The target was a protein of peptidase inhibitor family I36 from Actinoplanes. Its binding site consisted mainly of strands and neighbouring loops, where aromatic, aliphatic and proline side chains lay among threonines and a few acidic residues.

Target sequence: MGRRAVAVVALVFLVPAAPVHDPFGGGEVANHSPWYVRISHFPAETWLRPYELSAQFPPFRDTDAFEAPANCVTTAVTWIGPITRGPFRYDRLGQDSLWVPIANTQAVDVIAMSC

Starting sequence of the 82-residue minibinder: QKATFKIKPGSIIEAIYEDGSKKEANLEEEKLAYVKKQGLDPKKDKAQIARFIFRQVMIFAKKNGLDPVYAAKQVQALLAKQ

Predicted structure:
């Protein structure tokens, strides 16, 4: 099941002139959705809140996978260096969750989740 | 929200709402400021700069109630021209 972040919106706004750090590298995930995103650096797992980056959590600076939750459609883009691909849809309506592997040369931005 | 979203020449993001109001952001200006502040080299740090631009578009889209998938596609097209 997907986890929707509580809408007590920090209206604090993630649009600063100096954004929170943007450490892209291989094995990284950024959550741009309003839902929590589960990530893995096996065997460790954690949840990214909306707009959090895996690199903010030292065990997850090299993330192995993110979860596309059961009964949700998750949309992501991927990066290899400056090249981005997607969006890719992970349609899990009526299905169990899927752990989507992340190569050491890739970064992932989860941009939407619909549950 | 029912807003038209586009990225104009010169890398300006624009959302135009049904009531005629607009919100804009200048991606090129933000990119140059980021490069300077972080001490980046536009030739060596292309990946970091591209991801920064992408994030600014996604932040703008969220702030202004725009469709994030559409916004992602627009910025991907912009980045492909660079």
């Amino acid at each position: 099941m997907g986890r929707r972040a509580v809408a007590v919106v920090a209206l604090v706004f993630l649009v600063p002139a100096a954004p929170v750090h943007d450490p892209f590298g291989g094995g990284e995930v950024a959550n741009h959705s309003p839902w929590y995103v589960r990530i893995s650096h096996f065997p460790a797992e954690t949840w990214l809140r909306p707009y959090e980056l895996s690199a903010q959590f030292p065990p997850f600076r090299d993330t192995d996978a993110f979860e596309a939750p059961a009964n949700c459609v998750t949309t992501a883009v991927t990066w290899i260096g400056p090249i981005t691909r997607g969006p890719f849809r992970y349609d899990r309506l009526g299905q169990d969750s899927l752990w989507v592997p992340i190569a050491n040369t890739q970064a992932v931005d989860v941009i939407a989740m619909s549950c | 929200q029912k807003a038209t979203f586009k990225i104009k020449p010169g890398s300006i993001i624009e959302a135009i709402y049904e009531d005629g109001s607009k919100k804009e952001a200048n991606l090129e200006e933000e990119k140059l400021a980021y490069v300077k502040k972080q001490g980046l080299d536009p030739k060596k740090d292309k990946a970091q700069i591209a991801r920064f631009i992408f994030r600014q578009v996604m932040i703008f889209a969220k702030k202004n109630g725009l469709d994030p998938v559409y916004a992602a596609k627009q910025v991907q097209a912009l980045l492909a021209k660079q």

All structures and binding outcomes described here were computed by structure prediction, and none was measured. In the starting model, the binder's second helix ran from the target loop at G81 and P82, across the strand residues W79, V77 and I111, to target H32 and Y51. Its third helix met target W79, T84 and P87. Each trial was made on, and compared with, the best design so far, called the incumbent. Mutations always refer to the binder.

Trial 1 introduced Q74E, and the modelled interaction became much weaker. Q74, in the third helix, had no steady contact with the target, yet the variant could not be placed with confidence. The mutation added a negative charge with little change in shape, and the contacts did not explain the loss.

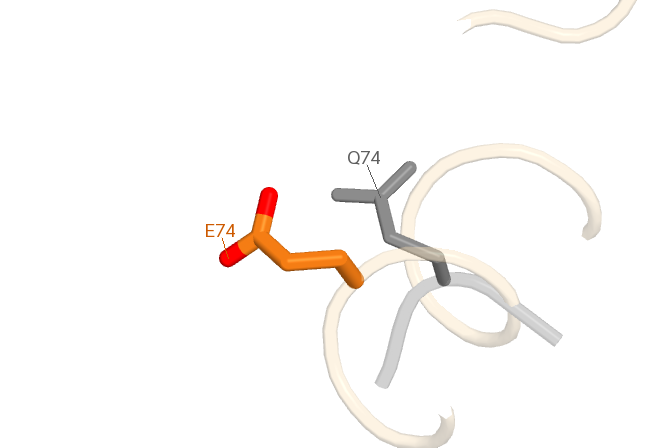
Q74E is shown with the old side chain in gray and the new in orange; target residues, blue in the close-ups, are too distant to appear here. Here and below, any dashes link polar atoms that lie close in one sampled model; the description keeps to bonds found in a majority of the models.

Trial 2 paired R51Y with R55Q and greatly weakened the predicted interaction. In the second helix, R51 had rested against target W79 and R55 against target H32, whereas the variant had no reliable binding geometry. Arginine can lay its flat, charged end over an aromatic ring, so losing such a contact with W79 may have mattered, although neither mutation was tested alone.

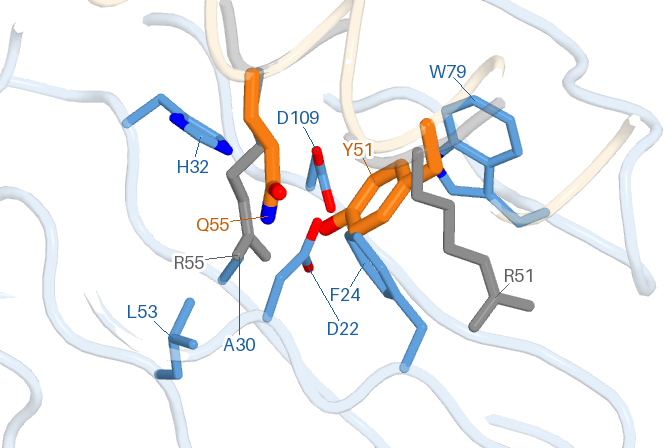
R51Y and R55Q are shown with target residues including D22, H32, W79 and D109.

With Y34H, K62W and Q76T in trial 3, the modelled interaction was weaker. Y34, in the first helix, had no steady partner, but K62 had touched target Y51 and Q76 had hydrogen-bonded to target T84. The variant's placement was uncertain. Threonine may have been too short to keep the hydrogen bond, or tryptophan too bulky beside Y51.

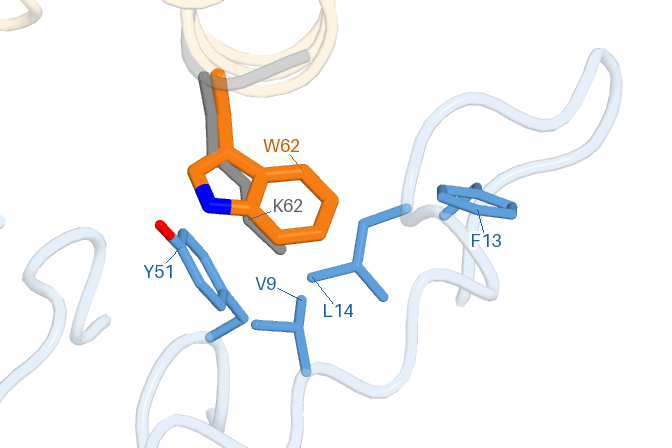
K62W is shown with target V9, F13, L14 and Y51.

Trial 4 combined Y34R, K46P and K73F, which weakened the computed interaction. Y34 lay outside the interface, while K46 and K73 had leaned on target P82 and P87, respectively. No dependable complex emerged. Proline lacks a backbone amide hydrogen and restricts the chain, so it may have disturbed the second helix, but its effect could not be separated from the others.

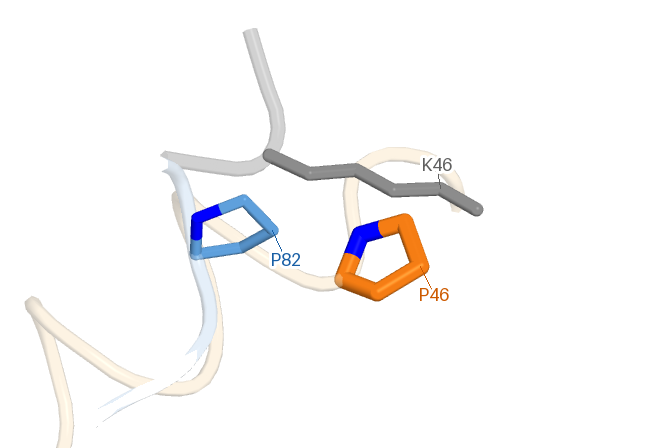
K46P is shown beside target P82.

Q48L, F52I and R55M, tested in trial 5, gave a weaker modelled interaction. Of these second-helix residues, Q48 had grazed target D22, F52 had made no lasting contact, and R55 had met target H32. Replacing polar side chains with hydrophobic ones may have suited these surroundings poorly, though the variant was placed too uncertainly to tell.

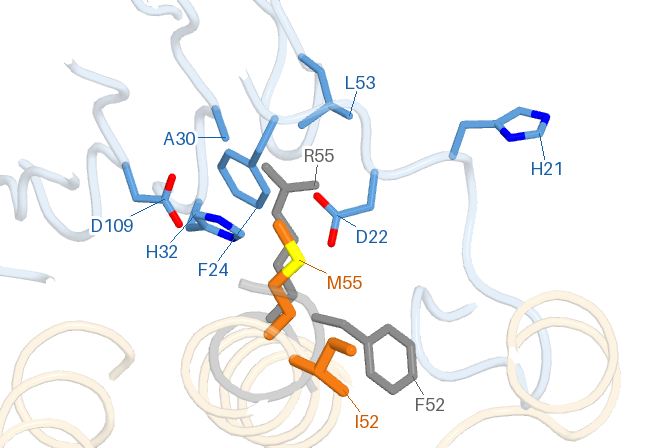
R55M and F52I are shown with target residues including H21, D22, F24 and H32.

In trial 6, F52Q and A72G left the predicted interaction weaker. F52 had no regular partner, and A72, in the third helix, had only brushed target I111, so direct contacts explained little of why the variant lacked a well-defined position. Losing an aromatic side chain or adding a flexible glycine may have loosened the binder's own fold. The starting design remained the incumbent.

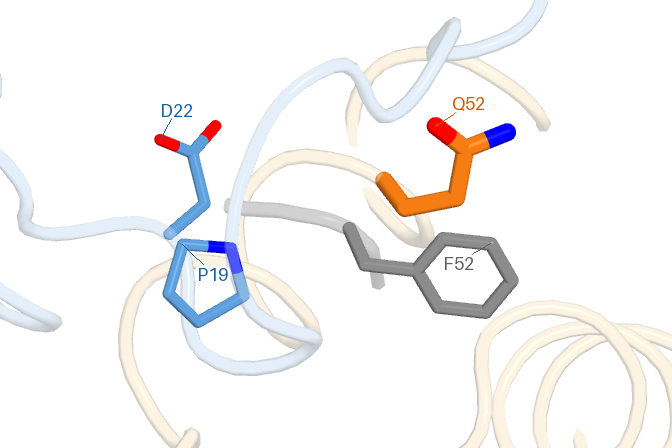
F52Q is shown with target P19 and D22.

Trial 7 introduced R55G, V69I and L78F, and the modelled interaction grew stronger. In the third helix, V69 had only skimmed target T75, P87, I111 and A112, whereas the longer isoleucine settled against T75. G55 kept just a marginal contact with target H32, and position 78 stayed off the interface. The binder also shifted, and its I59 now met target Y51. Better filling near T75 or room freed by removing the arginine could have helped, but neither was isolated. All three mutations were carried forward.

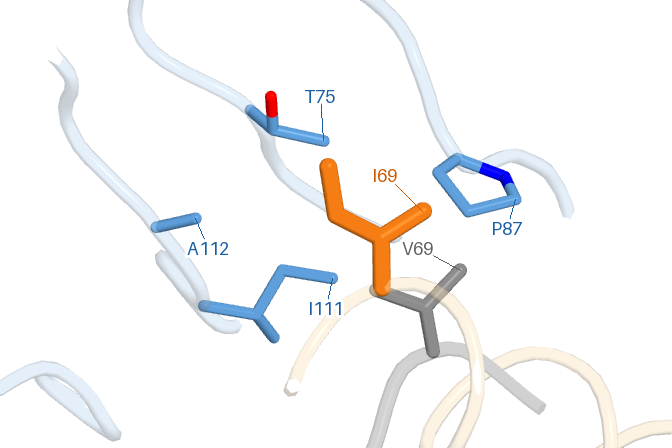
V69I is shown with target T75, P87, I111 and A112.

Trial 8 tested Q48A, Q76S and L79K, with a much weaker predicted interaction as the result. In the incumbent, Q48 touched target V20, L79 lay against target W79, and Q76 hydrogen-bonded to target T84 and the backbone of R85. The variant had no trustworthy placement. Serine probably could not span the distance that glutamine did, and lysine put a charge where a hydrophobic contact had been.

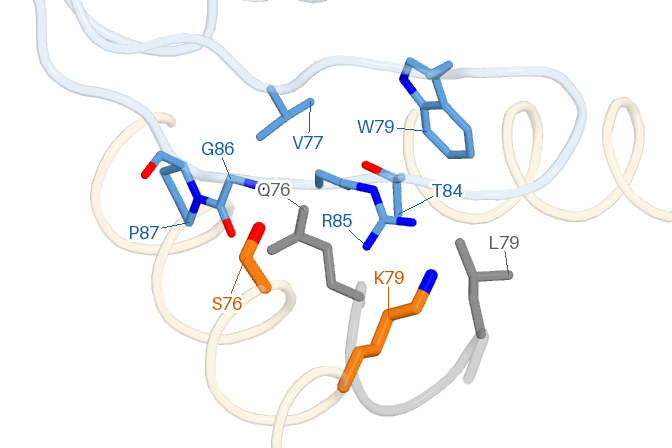
Q76S and L79K are shown with target residues including V77, W79, T84 and R85.

The single mutation E24D in trial 9 weakened the modelled interaction. Position 24, in the binder's third strand, made no steady target contact with either side chain. The binder shifted on the target, but the contacts offered no reason why shortening this acidic residue should matter.

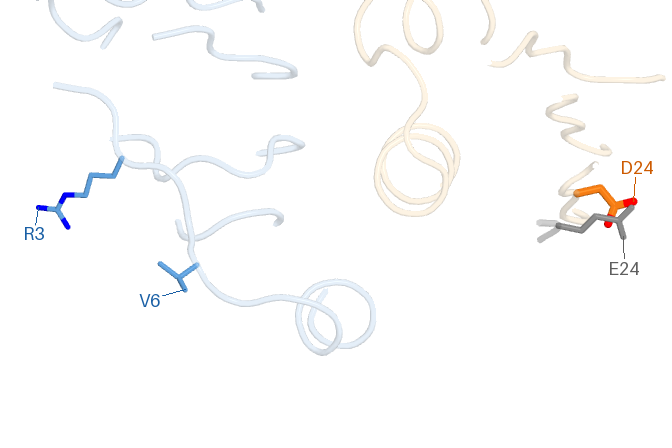
E24D is shown with target R3 and V6.

Trial 10 made K62M alone, and the computed interaction strengthened. Both lysine and methionine lay against target Y51 from the second helix. Methionine is similarly long and flexible but uncharged, and its sulfur interacts well with aromatic rings, so it plausibly covered the tyrosine without the cost of partly burying a charge. This variant became the incumbent.

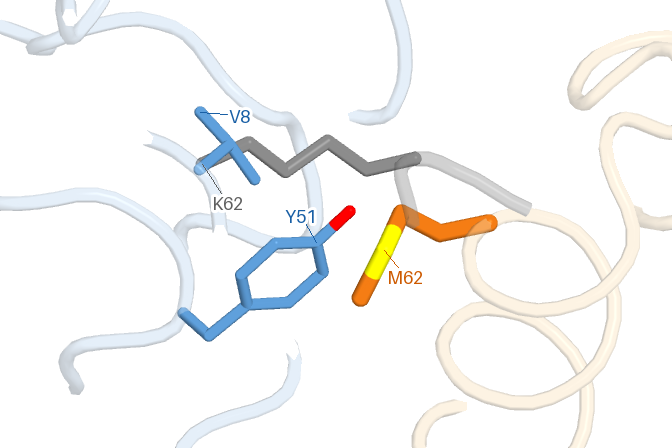
K62M is shown with target V8 and Y51.

After D45I, A50V and L79M in trial 11, the modelled interaction was far weaker. A50 and L79 had both touched target W79. The variant adopted a different binding arrangement, in which V50 had no steady partner and M79 met target F13 instead; position 45 lacked a steady contact in either model. Branched valine may have fitted poorly against W79, although the other mutations could have contributed.

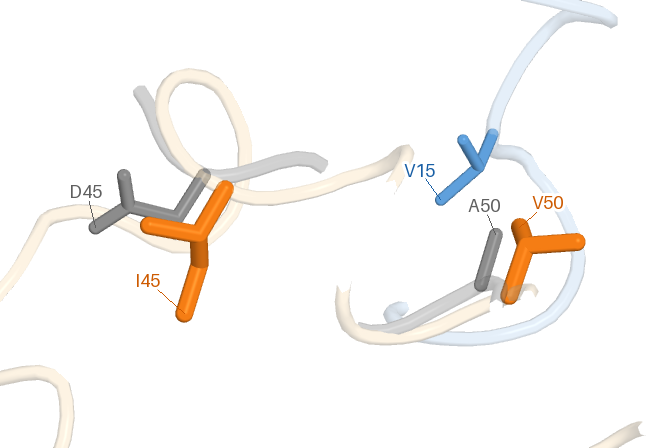
A50V and D45I are shown with target V15, with the earlier binder overlaid on the variant's position.

Trial 12 changed only M58F and sharply weakened the predicted interaction. M58, in the second helix, had contacted both target H32 and I111, and the variant could no longer be positioned reliably. A flexible methionine could probably conform to this space in a way that a broad, rigid ring could not, even though both are hydrophobic.

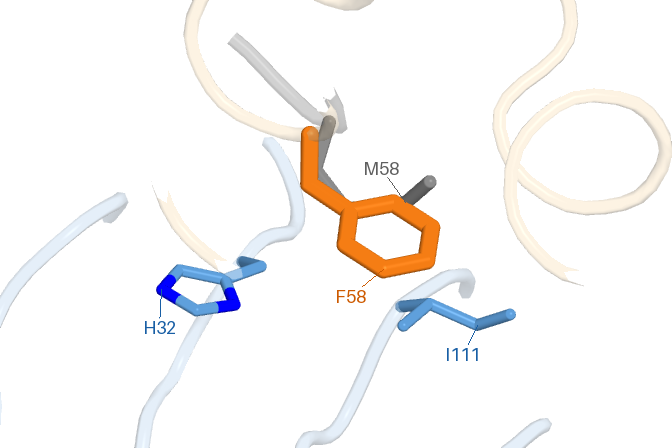
M58F is shown with target H32 and I111.

In trial 13, A50H, I59H and Q76H made the modelled interaction much weaker. A50 had met target W79, I59 had met target Y51, and Q76 had lain against target V77 and T84, hydrogen-bonding to the latter. No convincing complex was predicted. Histidine may have been too large at 50, too polar at 59 or the wrong shape for the hydrogen bond at 76.

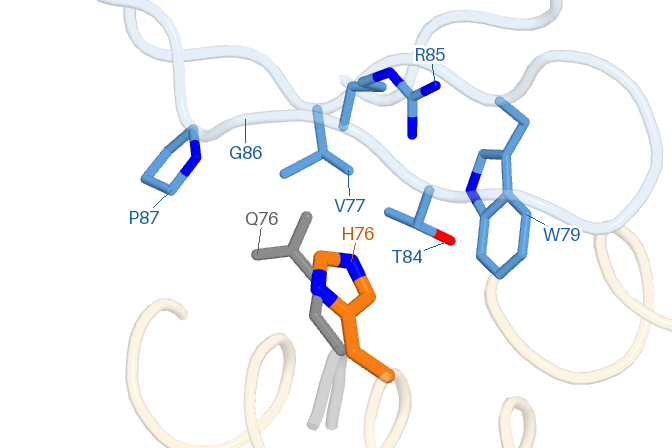
Q76H is shown with target residues including V77, W79, T84 and R85.

Trial 14 brought together A50S, N64Y and Q74E, yielding a stronger predicted interaction. S50 kept the contact with target W79, consistent with room for a small side chain there. Positions 64 and 74, in the second and third helices, had no steady target contacts before or after, so the gain had no clear explanation at the interface. Q74E had been very unfavorable alone in trial 1, which suggested that its effect depended on the surrounding sequence or was outweighed here. All three mutations entered the incumbent.

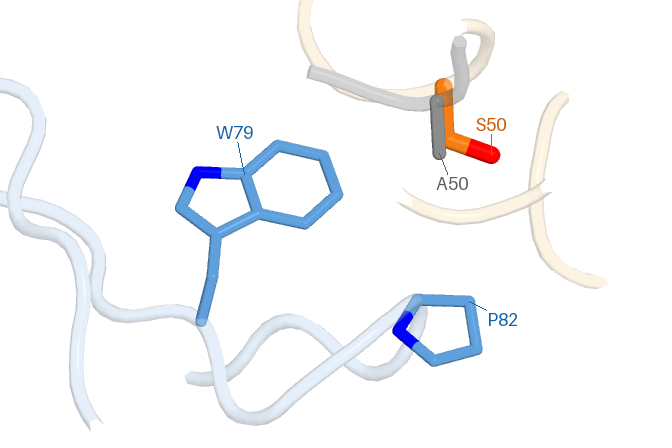
A50S is shown with target W79 and P82.

L40F, K44E and D45L followed in trial 15, and the modelled interaction weakened. In the loop before the second helix, F40 turned a glancing contact with target V20 into a fuller one, and E44 newly reached target P23. Position 45 remained without a partner. The added contacts therefore did not account for the outcome; a negative charge near target D22 or an exposed leucine may have offset them.

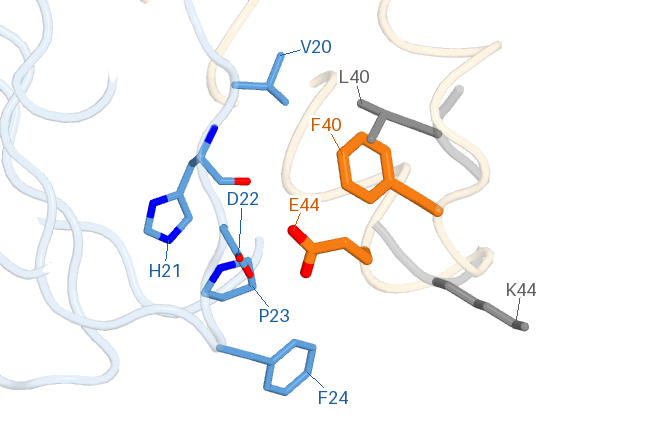
K44E and L40F are shown with target V20, H21, D22, P23 and F24.

Trial 16 tested K73Q, which left the computed interaction essentially unchanged. Glutamine rested on target P87 as lysine had, suggesting that this contact used the side chain's carbon atoms and did not need its charge. The incumbent was retained.

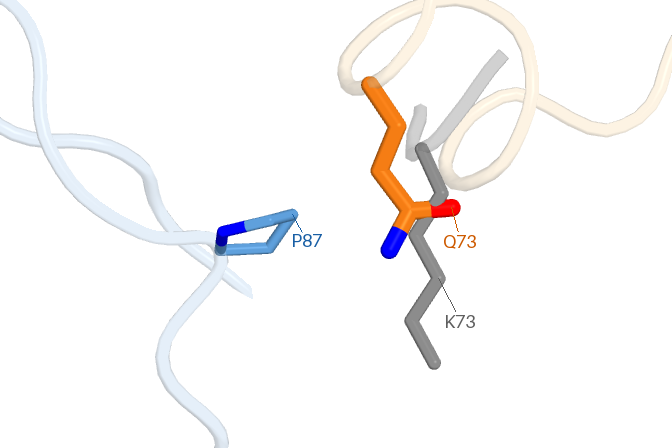
K73Q is shown beside target P87.

Trial 17 joined A61V to K73Q, and the modelled interaction became stronger. Q73 again touched target P87, while position 61, in the second helix, made no steady contact as alanine or valine. Elsewhere, the backbone of binder M58 gained a hydrogen bond to target Y51, and binder L79 lost its contact with target W79. Because K73Q alone had been neutral, the comparison pointed to A61V, at least alongside Q73. Valine may have acted indirectly by adjusting the packing within the binder. Both mutations were kept.

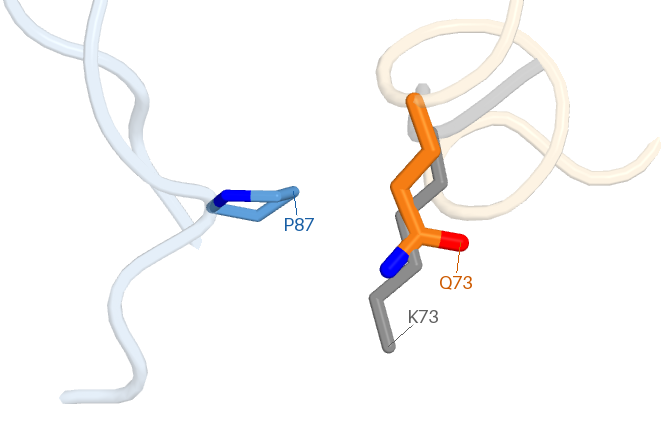
K73Q is shown with target P87 in the trial 17 variant.

The design from trial 17 was the best overall, with a confidently modelled interface and a far stronger predicted interaction than the starting design. It carried A50S, R55G, A61V, K62M, N64Y, V69I, K73Q, Q74E and L78F.

Final sequence: QKATFKIKPGSIIEAIYEDGSKKEANLEEEKLAYVKKQGLDPKKDKAQISRFIFGQVMIFVMKYGLDPIYAAQEVQAFLAKQ

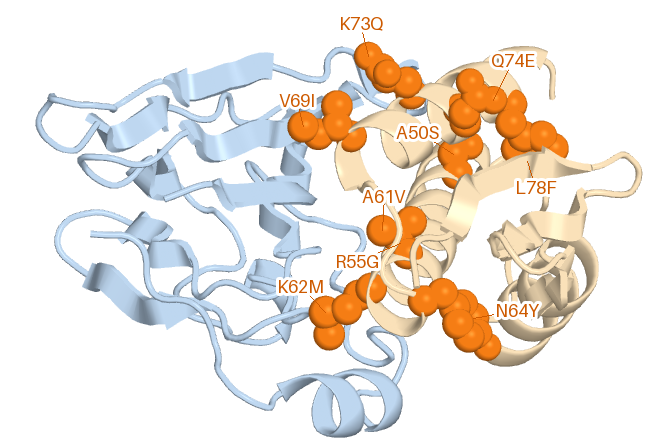
The final complex is shown with the target in pale blue, the binder in pale orange and the side chains that differ from the start as orange spheres.

Overall, the predictions favored a second helix fitted closely to the target's aromatic and aliphatic surface. Small residues suited binder positions 47 and 50, with alanine against target G81 and P82 and alanine or serine against W79. Binder R51 lay on W79 and formed a salt bridge with target E28, while binder F54, which was never varied, covered target V77, W79, D109 and I111. Methionine was favored at 58 against target H32 and I111, and uncharged, hydrophobic I59 and M62 met target Y51. In the third helix, the favored design had isoleucine at 69 against target T75 and glutamine at 76, long enough to hydrogen-bond to target T84 and the R85 backbone. Either lysine or glutamine served at 73 against target P87.

The predictions clearly disfavored phenylalanine at 58. Less certainly, because the mutations came in groups, they disfavored branched or bulky residues at 50, shorter or ring-bearing residues at 76, and tyrosine in place of R51. Extra loop contacts did not guarantee a stronger modelled interaction, and mutations away from the interface moved it in both directions, so such positions could not be assumed to be neutral.